# Nanobody mutations against a bacterial isocitrate lyase/phosphoenolpyruvate mutase family protein

Target sequence: MNANPFASAILSKPGLLRIPNAWDAASARRVVSAGAPLLATTSAGVSWSLGLSDGEALTATQAIQRTIEIRRVCPGTPLSVDIERGYSSSPSDVADLVDALVLAGVSSINIEDGHDTPAALASKIAAIRSRHDRSSLFINARTDVYLLGLAASGGRASEAISRALTYTDAGCDGLFVPGVTDAGEIEAIATSIAVPLNVMALPGLPGIKELEKLGVRRLTAGPGLAIAAYARCEELAGEFMSGNLNGLWAARVDFATMNA

Starting nanobody, numbered sequentially: QVQLVESGGGLVQAGGSLRLSCAASGSIFSINFSGWYRQAPGKERELVAAITSRGRIVYADSVKGRFTISRDNAKNTVYLQMNSLKPEDTAVYYCNFINRSGRGNSWDSNRYWGKGTPVTVSS

A model of the two together, with the target as the first chain:
């Protein structure tokens, strides 16, 4: 049995594991308070909280700093960090980043191909795995085949399955395919790969019980909680500007809880 | 333990056909996935066709309409009928089975590969 608590949760128990996403220390505390047994980050949420666009300007230094802040406030919760494409085309630079994250107490990462070739991501995964075995780090390889349309719409499941083999051979422990929502395609992917499948909550996604039957092991929220939180902030600010103060007092979390 | 025995590869002229088969033997409880991958020189191994436990079939775009996968569950055998072959189809073809017990965490075990069967399509 692996000593890695993130890996143990995904690999040792049947069923569908729900892992919500945080983007800063405050959201991480709220997510854990809501009963999350594991925690993931969303680089989109991190970027937005810094005033940056997703996938554009977040640096490895900013990602590490945010990780340290989250780790500090949730020390008992196994943590997965979204490192996008690893903030460098050099596999050794990416492995250096991951060294820092593991030292900070990270148990898992998401790393993605984006528009890069499958071979480029595989080289990064292999470099990371050469330094961190499965007992110390769970590598969740993300393919953007669906989000970026990297194959014709009828060929995306096949492309994701092919990429999964490449990434598994390089040393990943899981596959994340954000953007897939069709039940038949989800099932084809889940049953055709040798690692647990992670999907992202999106409109049109099958329900929890159906996802479990289709072979999905992990459901994450992507940026969904961040979007919802900032949308609620905007809504309440609009009410405040209209002279309605009552919405500020409806929150179920008080000053003392936030300040603890 | 599962062994996979492939047959049907060889040399063929462009426009021709080949039928690959892959028979599984050994400790087979439940086959969840049967499929074919291929690897051309200097390329990554890619999925060609697959059939899932519920009968859903997946094809690579490059072979749709030309290749047909089928499975005989009684014989634990998967077939790939390859028609209208092109020089671009030249590769070593590997069959792949996933044999799951349905208990707990079966994801890390029971993926099996054949040794591969070369297919050469001459122009």
């Amino acid at each position: 049995m692996n000593a890695n608590p993130f890996a143990s949760a995904i690999l040792s128990k049947p069923g569908l594991l729900r892992i919500p996403n945080a983007w800063d220390a405050a959201s991480a505390r709220r997510v854990v308070s809501a009963g999350a047994p594991l925690l993931a980050t969303t680089s989109a949420g991190v970027s937005w909280s810094l005033g940056l666009s997703d996938g554009e300007a977040l640096t490895a230094t900013q990602a590490i700093q945010r990780t340290i802040e989250i780790r500090r406030v949730c020390p008992g919760t196994p943590l997965s960090v979204d490192i996008e494409r690893g903030y460098s085309s050099s596999p050794s630079d990416v492995a250096d980043l991951v060294d820092a994250l593991v030292l900070a107490g990270v148990s898992s990462i998401n790393i993605e191909d984006g528009h890069d070739t499958p071979a480029a991501l595989a080289s990064k995964i292999a470099a990371i795995r050469s330094r961190h075995d499965r007992s110390s780090l769970f590598i969740n390889a993300r393919t953007d085949v669906y989000l970026l349309g990297l194959a014709a719409s009828g060929g995306r499941a096949s492309e994701a399955i092919s990429r999964a083999l490449t990434y598994t051979d390089a040393g990943c422990d899981g596959l994340f395919v954000p953007g897939v929502t069709d039940a038949g395609e989800i099932e084809a992917i889940a049953t055709s790969i040798a690692v647990p499948l992670n999907v992202m909550a999106l409109p049109g996604l099958p329900g929890i019980k159906e996802l479990e039957k289709l072979g999905v092991r992990r459901l994450t929220a992507g940026p969904g909680l961040a979007i919802a939180a900032y949308a609620r902030c905007e809504e309440l600010a609009g009410e405040f500007m209209s002279g309605n103060l009552n919405g500020l007092w409806a929150a179920r979390v008080d000053f003392a809880t936030m300040n603890a | 333990q599962v062994q996979l025995v492939e047959s049907g590869g060889g040399l063929v002229q462009a426009g021709g056909s080949l039928r690959l088969s892959c028979a599984a033997s050994g400790s087979i409880f439940s086959i969840n996935f049967s499929g074919w991958y291929r690897q051309a020189p200097g390329k990554e191994r890619e999925l060609v066709a697959a059939i899932t436990s519920r009968g859903r079939i997946v094809y690579a775009d490059s072979v749709k309409g030309r290749f047909t996968i089928s499975r005989d569950n009684a014989k634990n055998t998967v077939y790939l009928q390859m028609n209208s072959l092109k020089p671009e189809d030249t590769a070593v073809y590997y069959c792949n089975f996933i044999n799951r017990s349905g208990r707990g965490n079966s994801w890390d075990s029971n993926r099996y590969w054949g040794k591969g069967t070369p297919v050469t399509v001459s122009s």

All structures and effects on binding described here come from computation, not experiment.

## Arg100Gln

Q: What happens to predicted affinity when Arg100Gln is introduced into the binder?

A: It falls steeply, and the variant cannot be placed reliably on the target. Arg100, in CDR3, only grazes target Ala190, Thr191 and Ile193, so its contacts do not explain the drop.

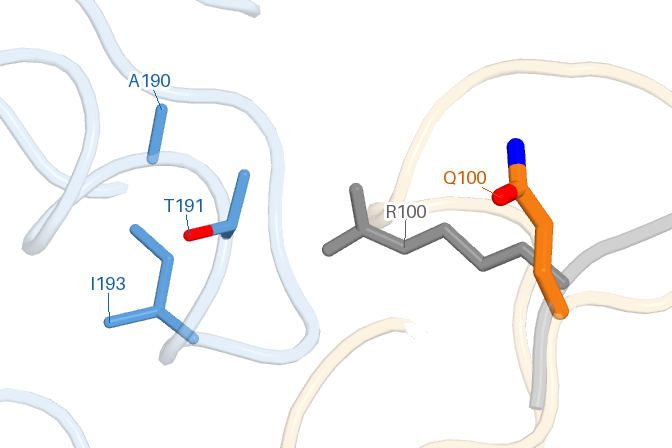
Arg100Gln near target Ala190, Thr191 and Ile193, with the old side chain gray, the new one orange and target residues blue. Throughout, dashed lines are the polar contacts of just the one model drawn; the text follows the consensus of the predictions, so the two can differ.

## Arg54Glu + Arg111Ser

Q: Is predicted binding worse after Arg54Glu + Arg111Ser than for the best design so far?

A: Yes, far worse. Arg54 in CDR2 forms a salt bridge with target Glu187, which a glutamate could repel. Arg111 in CDR3 hydrogen-bonds to the backbone of target Ser192, perhaps beyond a serine's reach.

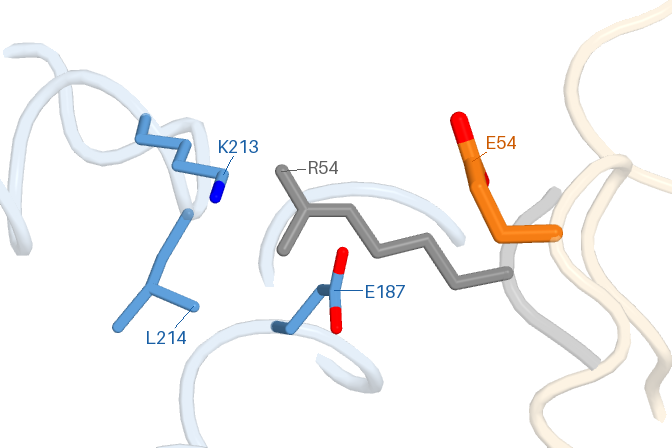
Arg54Glu near target Glu187 and Lys213.

## Phe33Leu + Thr52Asp

Q: Is the binder predicted to bind better with Phe33Leu + Thr52Asp?

A: No, much worse. Phe33 in CDR1 rests against target Ser192, and Thr52 in CDR2 skims target Ala188, Thr191 and Ser192. Losing the ring or adding an acid near target Glu187 could be responsible.

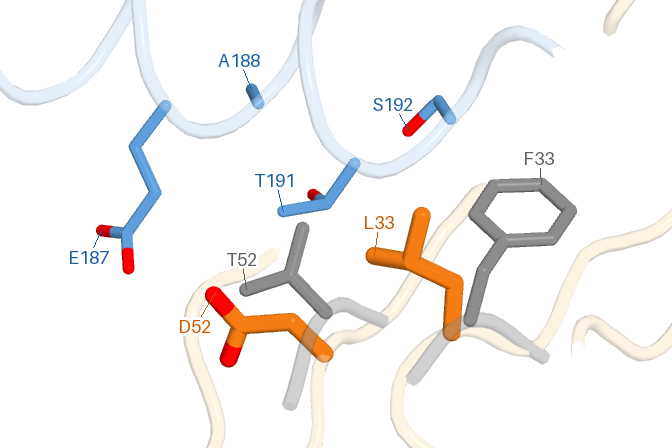
Phe33Leu + Thr52Asp, overlaid on the earlier pose, near target Glu187 and Ser192.

## Thr52Gly + Val58Pro + Tyr59Asp

Q: How does modelled affinity respond to Thr52Gly + Val58Pro + Tyr59Asp?

A: It drops sharply. Val58 lies against target Ser158, while Thr52 and Tyr59 make only glancing contact. Glycine adds flexibility and proline restricts the backbone, so CDR2 may lose its shape.

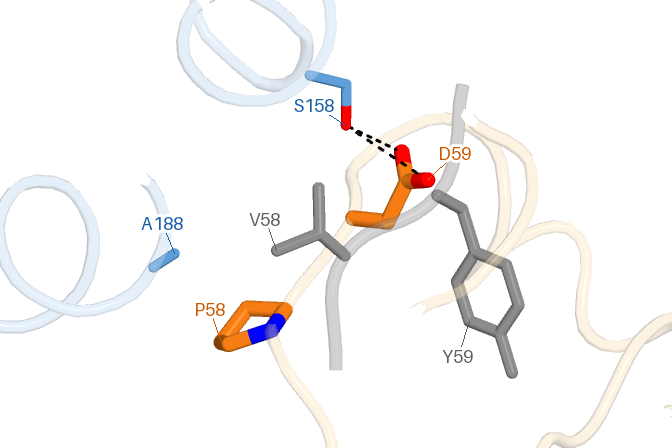
Val58Pro + Tyr59Asp near target Ser158 and Ala188.

## Thr52Leu + Asn105Asp + Trp107Asp

Q: Does Thr52Leu + Asn105Asp + Trp107Asp weaken predicted binding?

A: Yes, greatly. In CDR3, Asn105 hydrogen-bonds to the backbone of target Leu11, and Trp107 covers target Pro196 and Arg217. Aspartate can replace neither the side-chain donor nor the broad ring, though Leu52 may also contribute.

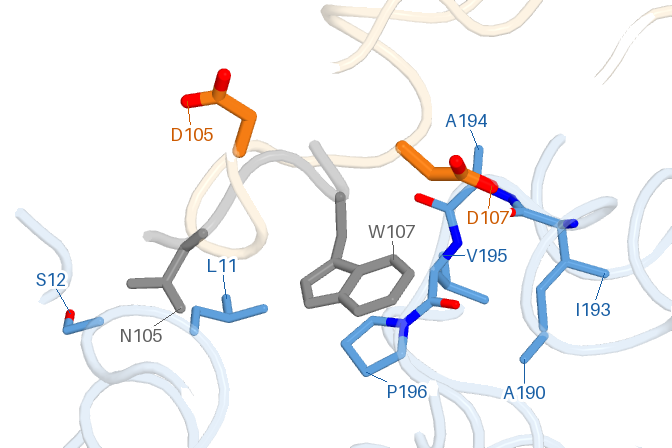
Asn105Asp + Trp107Asp, overlaid on the earlier pose, near target Leu11 and Pro196.

## Thr52Leu + Tyr59His

Q: Does Thr52Leu + Tyr59His improve computed binding?

A: No, it is far worse. Both original residues sit at the margin of contact, Tyr59 beside target Ser158. Leucine may crowd position 52, but the contacts offer no clear explanation.

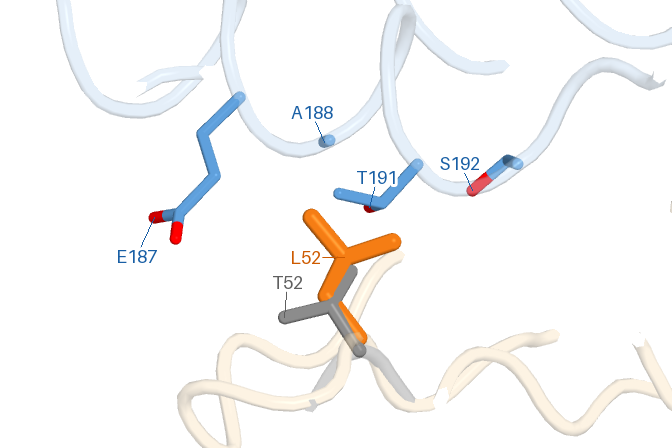
Thr52Leu, overlaid on the earlier pose, near target Ala188, Thr191 and Ser192.

## Arg100Ile + Asp108Asn

Q: What happens to expected affinity with Arg100Ile + Asp108Asn?

A: It plunges, leaving no dependable model of the complex. Asp108 in CDR3 has no lasting target contact. Like glutamine, isoleucine may suit position 100 poorly, although here it is not tested alone.

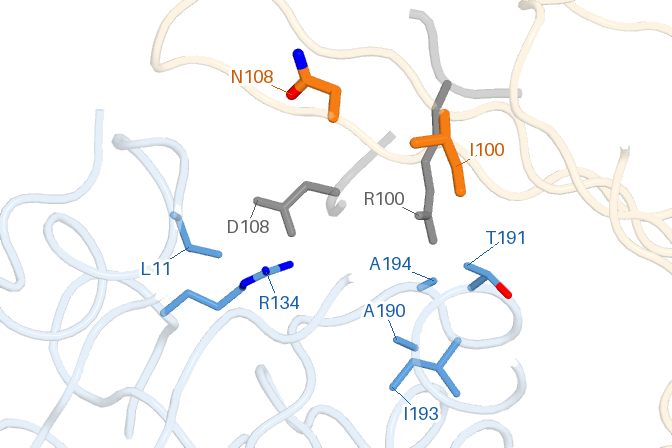
Arg100Ile + Asp108Asn, overlaid on the earlier pose, near target Leu11, Thr191 and Ile193.

## Arg54Gln + Ile98Gln

Q: Is predicted binding worse after Arg54Gln + Ile98Gln?

A: Yes, much worse. Gln54 cannot keep the salt bridge to target Glu187, and Gln98 puts a polar group where CDR3's Ile98 sits against target Ser192. Either change might matter.

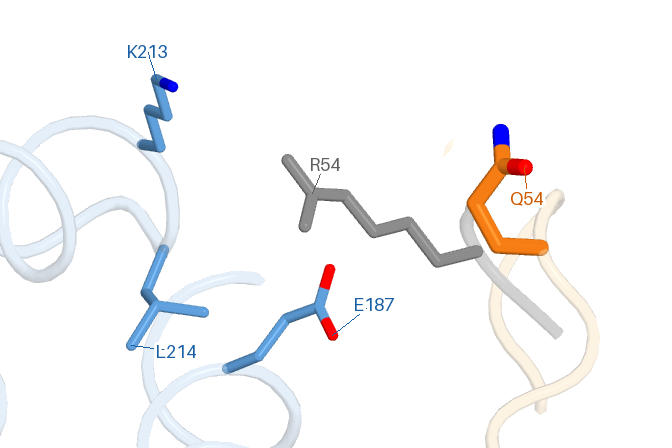
Arg54Gln, overlaid on the earlier pose, near target Glu187 and Lys213.

## Thr52Lys + Arg54Tyr + Asp108Gly

Q: Is modelled binding better with Thr52Lys + Arg54Tyr + Asp108Gly?

A: No, far worse. Lys52 offers a positive charge near target Glu187 as Arg54's disappears, but that does not suffice. Lysine and tyrosine may fit poorly here, or Gly108 may loosen CDR3.

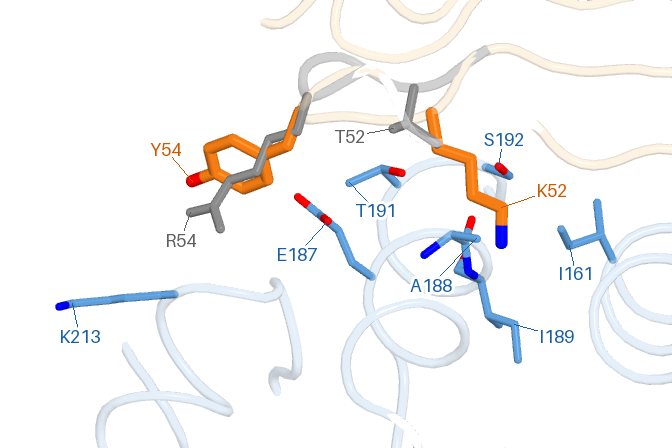
Thr52Lys + Arg54Tyr, overlaid on the earlier pose, near target Glu187, Ala188 and Lys213.

## Asn32Phe + Ala50Phe

Q: What does Asn32Phe + Ala50Phe do to predicted affinity?

A: It falls heavily. Asn32 in CDR1 brushes target Thr191, and Ala50 in CDR2 makes no consistent contact. There may be no room for two large rings against this helix. The starting nanobody remains the best design so far.

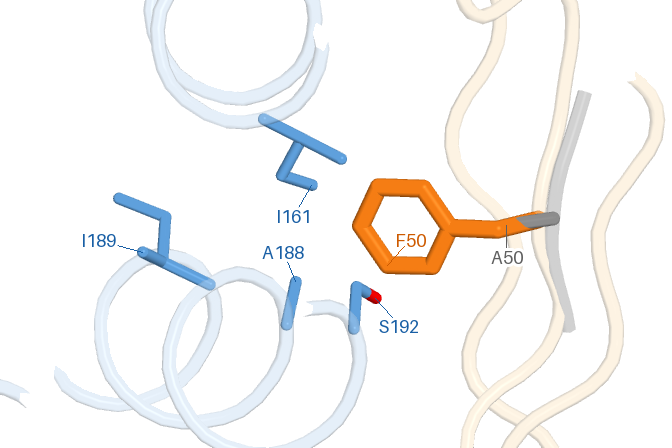
Ala50Phe, overlaid on the earlier pose, near target Ile161, Ala188 and Ser192.

## Ser106Tyr

Q: Is computed binding worse after Ser106Tyr?

A: No, it is better, and the mutation is kept. Ser106 in CDR3 has no stable contact, whereas Tyr106 lies against target Leu11, Ala194, Val195 and Pro196 and forms a backbone-to-backbone hydrogen bond with that leucine. Covering this nonpolar patch plausibly outweighs the loss of Trp107's packing and Arg111's hydrogen bond. Binder residues 54, 58 and 98 also gain contacts.

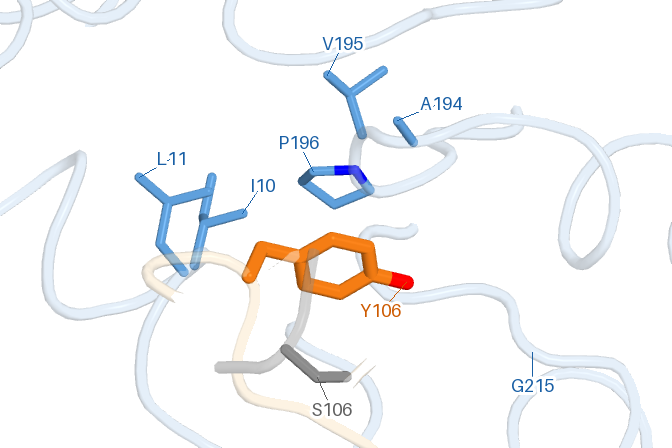
Ser106Tyr, with the old binder overlaid on the new pose, near target Leu11, Ala194, Val195 and Pro196.

## Arg54Ser + Val58Ile + Arg100His

Q: Is the binder predicted to bind better with Arg54Ser + Val58Ile + Arg100His?

A: Yes, better, and all three carry forward. Ser54 hydrogen-bonds to target Glu187, so Arg54's salt bridge is dispensable here. Ile58 keeps valine's contacts with target Ser158, Ile161 and Ala188. His100 rests on target Thr191 and bonds to its backbone, replacing arginine's bond to target Ile193. Tyr106 loses its backbone bond, and no single mutation can be credited.

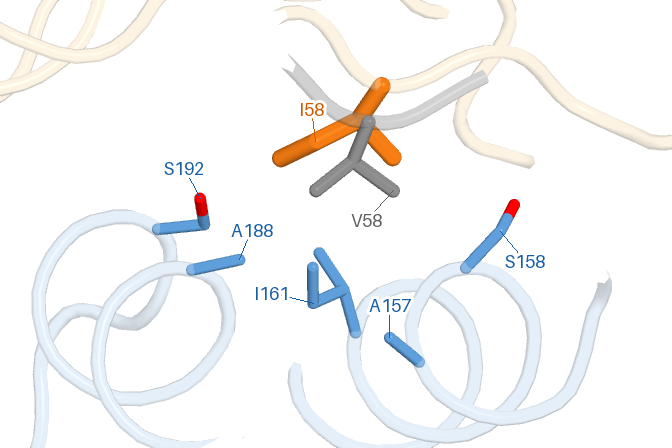
Val58Ile near target Ser158, Ile161 and Ala188.

## Ile58Met + Ser109Ala

Q: What happens to modelled affinity with Ile58Met + Ser109Ala?

A: It falls a long way. Longer, flexible methionine may fit target Ser158, Ile161 and Ala188 less well than isoleucine. In CDR3, Ala109 lacks the hydroxyl with which serine can bond to the backbone of target Ala194. This variant cannot separate the two effects.

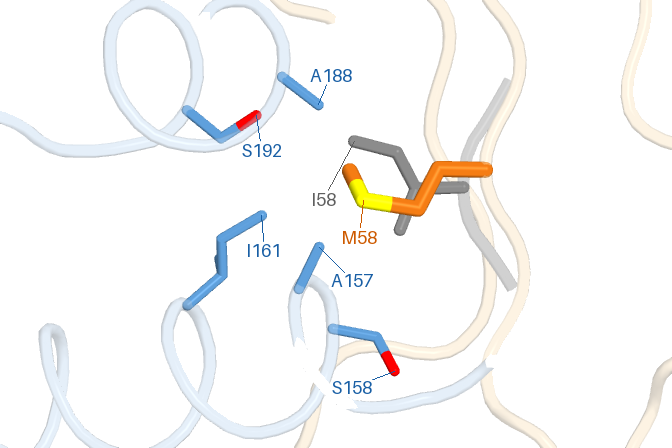
Ile58Met near target Ser158, Ile161 and Ala188.

## Arg56Tyr + Tyr106Ser

Q: Is predicted binding worse after Arg56Tyr + Tyr106Ser than for the best design so far?

A: Yes, far worse. Arg56 in CDR2 lies against target Gly184 and now supplies the salt bridge to target Glu187, which tyrosine cannot form. Ser106 also undoes the earlier gain, removing a ring that now touches target Ser12.

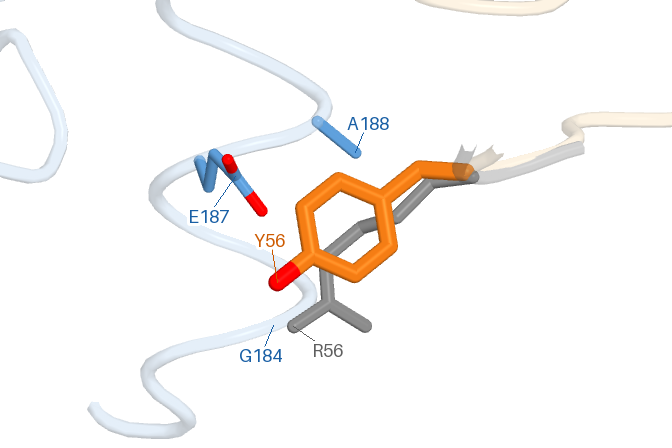
Arg56Tyr, overlaid on the earlier pose, near target Gly184, Glu187 and Ala188.

## Trp107Gln + Ser109Tyr + Arg111Phe

Q: Does Trp107Gln + Ser109Tyr + Arg111Phe improve expected binding?

A: No, it is much worse. In the best design so far, Trp107 spans target Ala194, Val195, Pro196 and Arg217, while Ser109 and Arg111 both contact target Ala194. Glutamine probably covers less of this patch, and the new rings may crowd it.

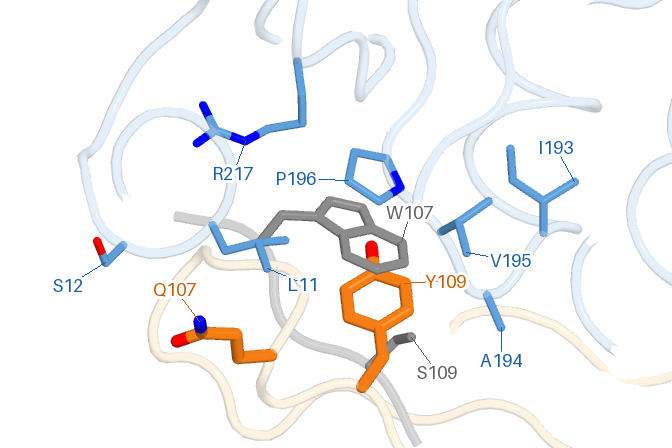
Trp107Gln + Ser109Tyr, overlaid on the earlier pose, near target Ala194, Pro196 and Arg217.

## Gly102Arg + Asn105Gly

Q: What happens to predicted affinity with Gly102Arg + Asn105Gly?

A: It rises, and both CDR3 mutations stay. Where glycine has no regular contact, Arg102 hydrogen-bonds to the backbone of target Lys13, despite the like charge of target Arg217 nearby. Position 105 touches only lightly before and after, so glycine may help the loop bend. Arg111 gains contact with target Leu165, while Arg56 loses its salt bridge.

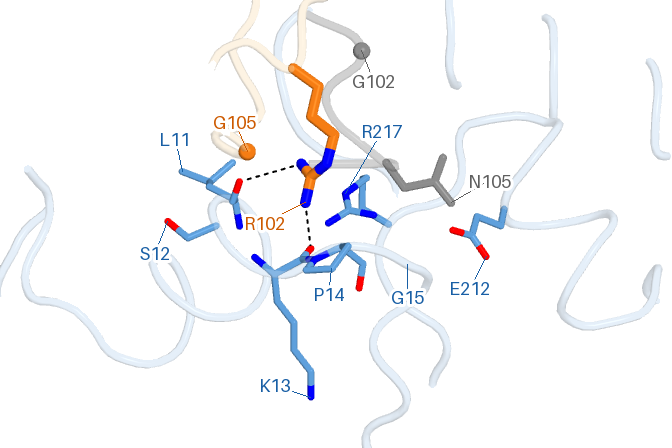
Gly102Arg + Asn105Gly near target Leu11, Lys13 and Arg217.

## Ile98Val + Ser109Ala

Q: Is modelled binding worse after Ile98Val + Ser109Ala?

A: No, it is better, and both are kept. Val98 still meets target Ser192 but no longer target Ile193, and Ala109 rests on target Ala194 as serine does. Asn32 and Phe33 gain packing on target Thr191, and Phe33 also reaches target Ile161, although His100 loses its bond to that threonine. Smaller side chains may let CDR1 settle closer. Ala109's tolerance here suggests that the earlier drop came from Met58 or from the different CDR3 context.

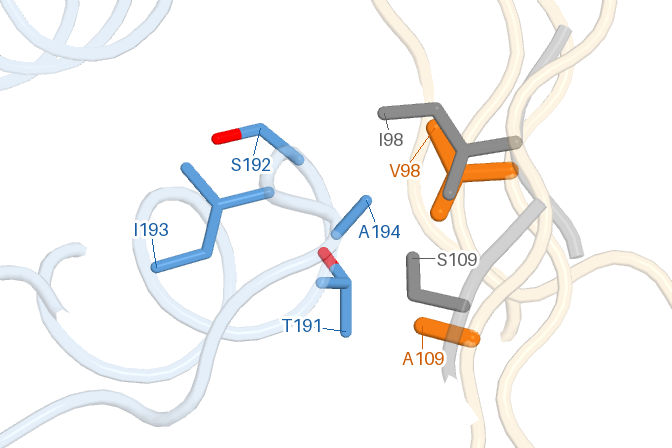
Ile98Val + Ser109Ala near target Ser192, Ile193 and Ala194.

## What the predictions favor

The best design overall carries Arg54Ser + Val58Ile + Ile98Val + Arg100His + Gly102Arg + Asn105Gly + Ser106Tyr + Ser109Ala. It is predicted to bind far better than the start, with a confidently modelled interface.

Final sequence: QVQLVESGGGLVQAGGSLRLSCAASGSIFSINFSGWYRQAPGKERELVAAITSSGRIIYADSVKGRFTISRDNAKNTVYLQMNSLKPEDTAVYYCNFVNHSRRGGYWDANRYWGKGTPVTVSS

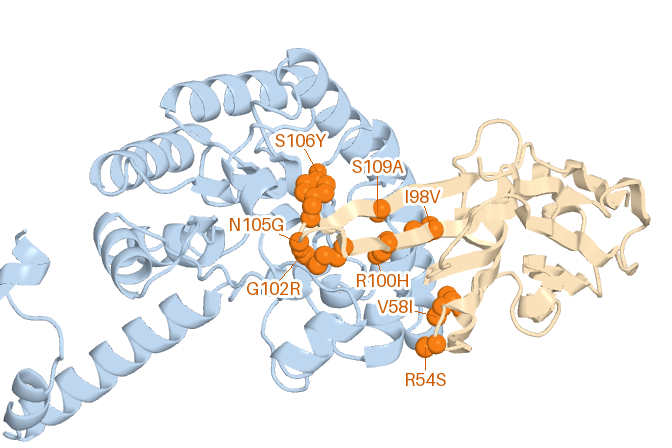
The final complex, with the target pale blue, the binder pale orange and mutated side chains as orange spheres.

The predictions favor aromatic residues at binder positions 106 and 107, covering the target's Leu11 and Pro196 region. They favor compact aliphatic residues at 58 and 98, with Phe33 alongside, against the target helices. Framework Tyr37, Arg45 and Trp113 meet target Leu165, and Leu47 meets target Ser158 and Ile161, though none is varied.

Target Glu187 is best served by small hydroxyl residues at binder positions 52 and 54, plus Arg56, whose salt bridge returns in the final model. Exposed target backbone suits hydrogen-bond donors such as His100, Arg102 and Arg111.

The predictions disfavor glutamine at 100 and, less certainly because the mutations come in groups, acids near target Glu187, bulk at 32 and 50, proline or methionine at 58, and replacing Thr52 or Trp107.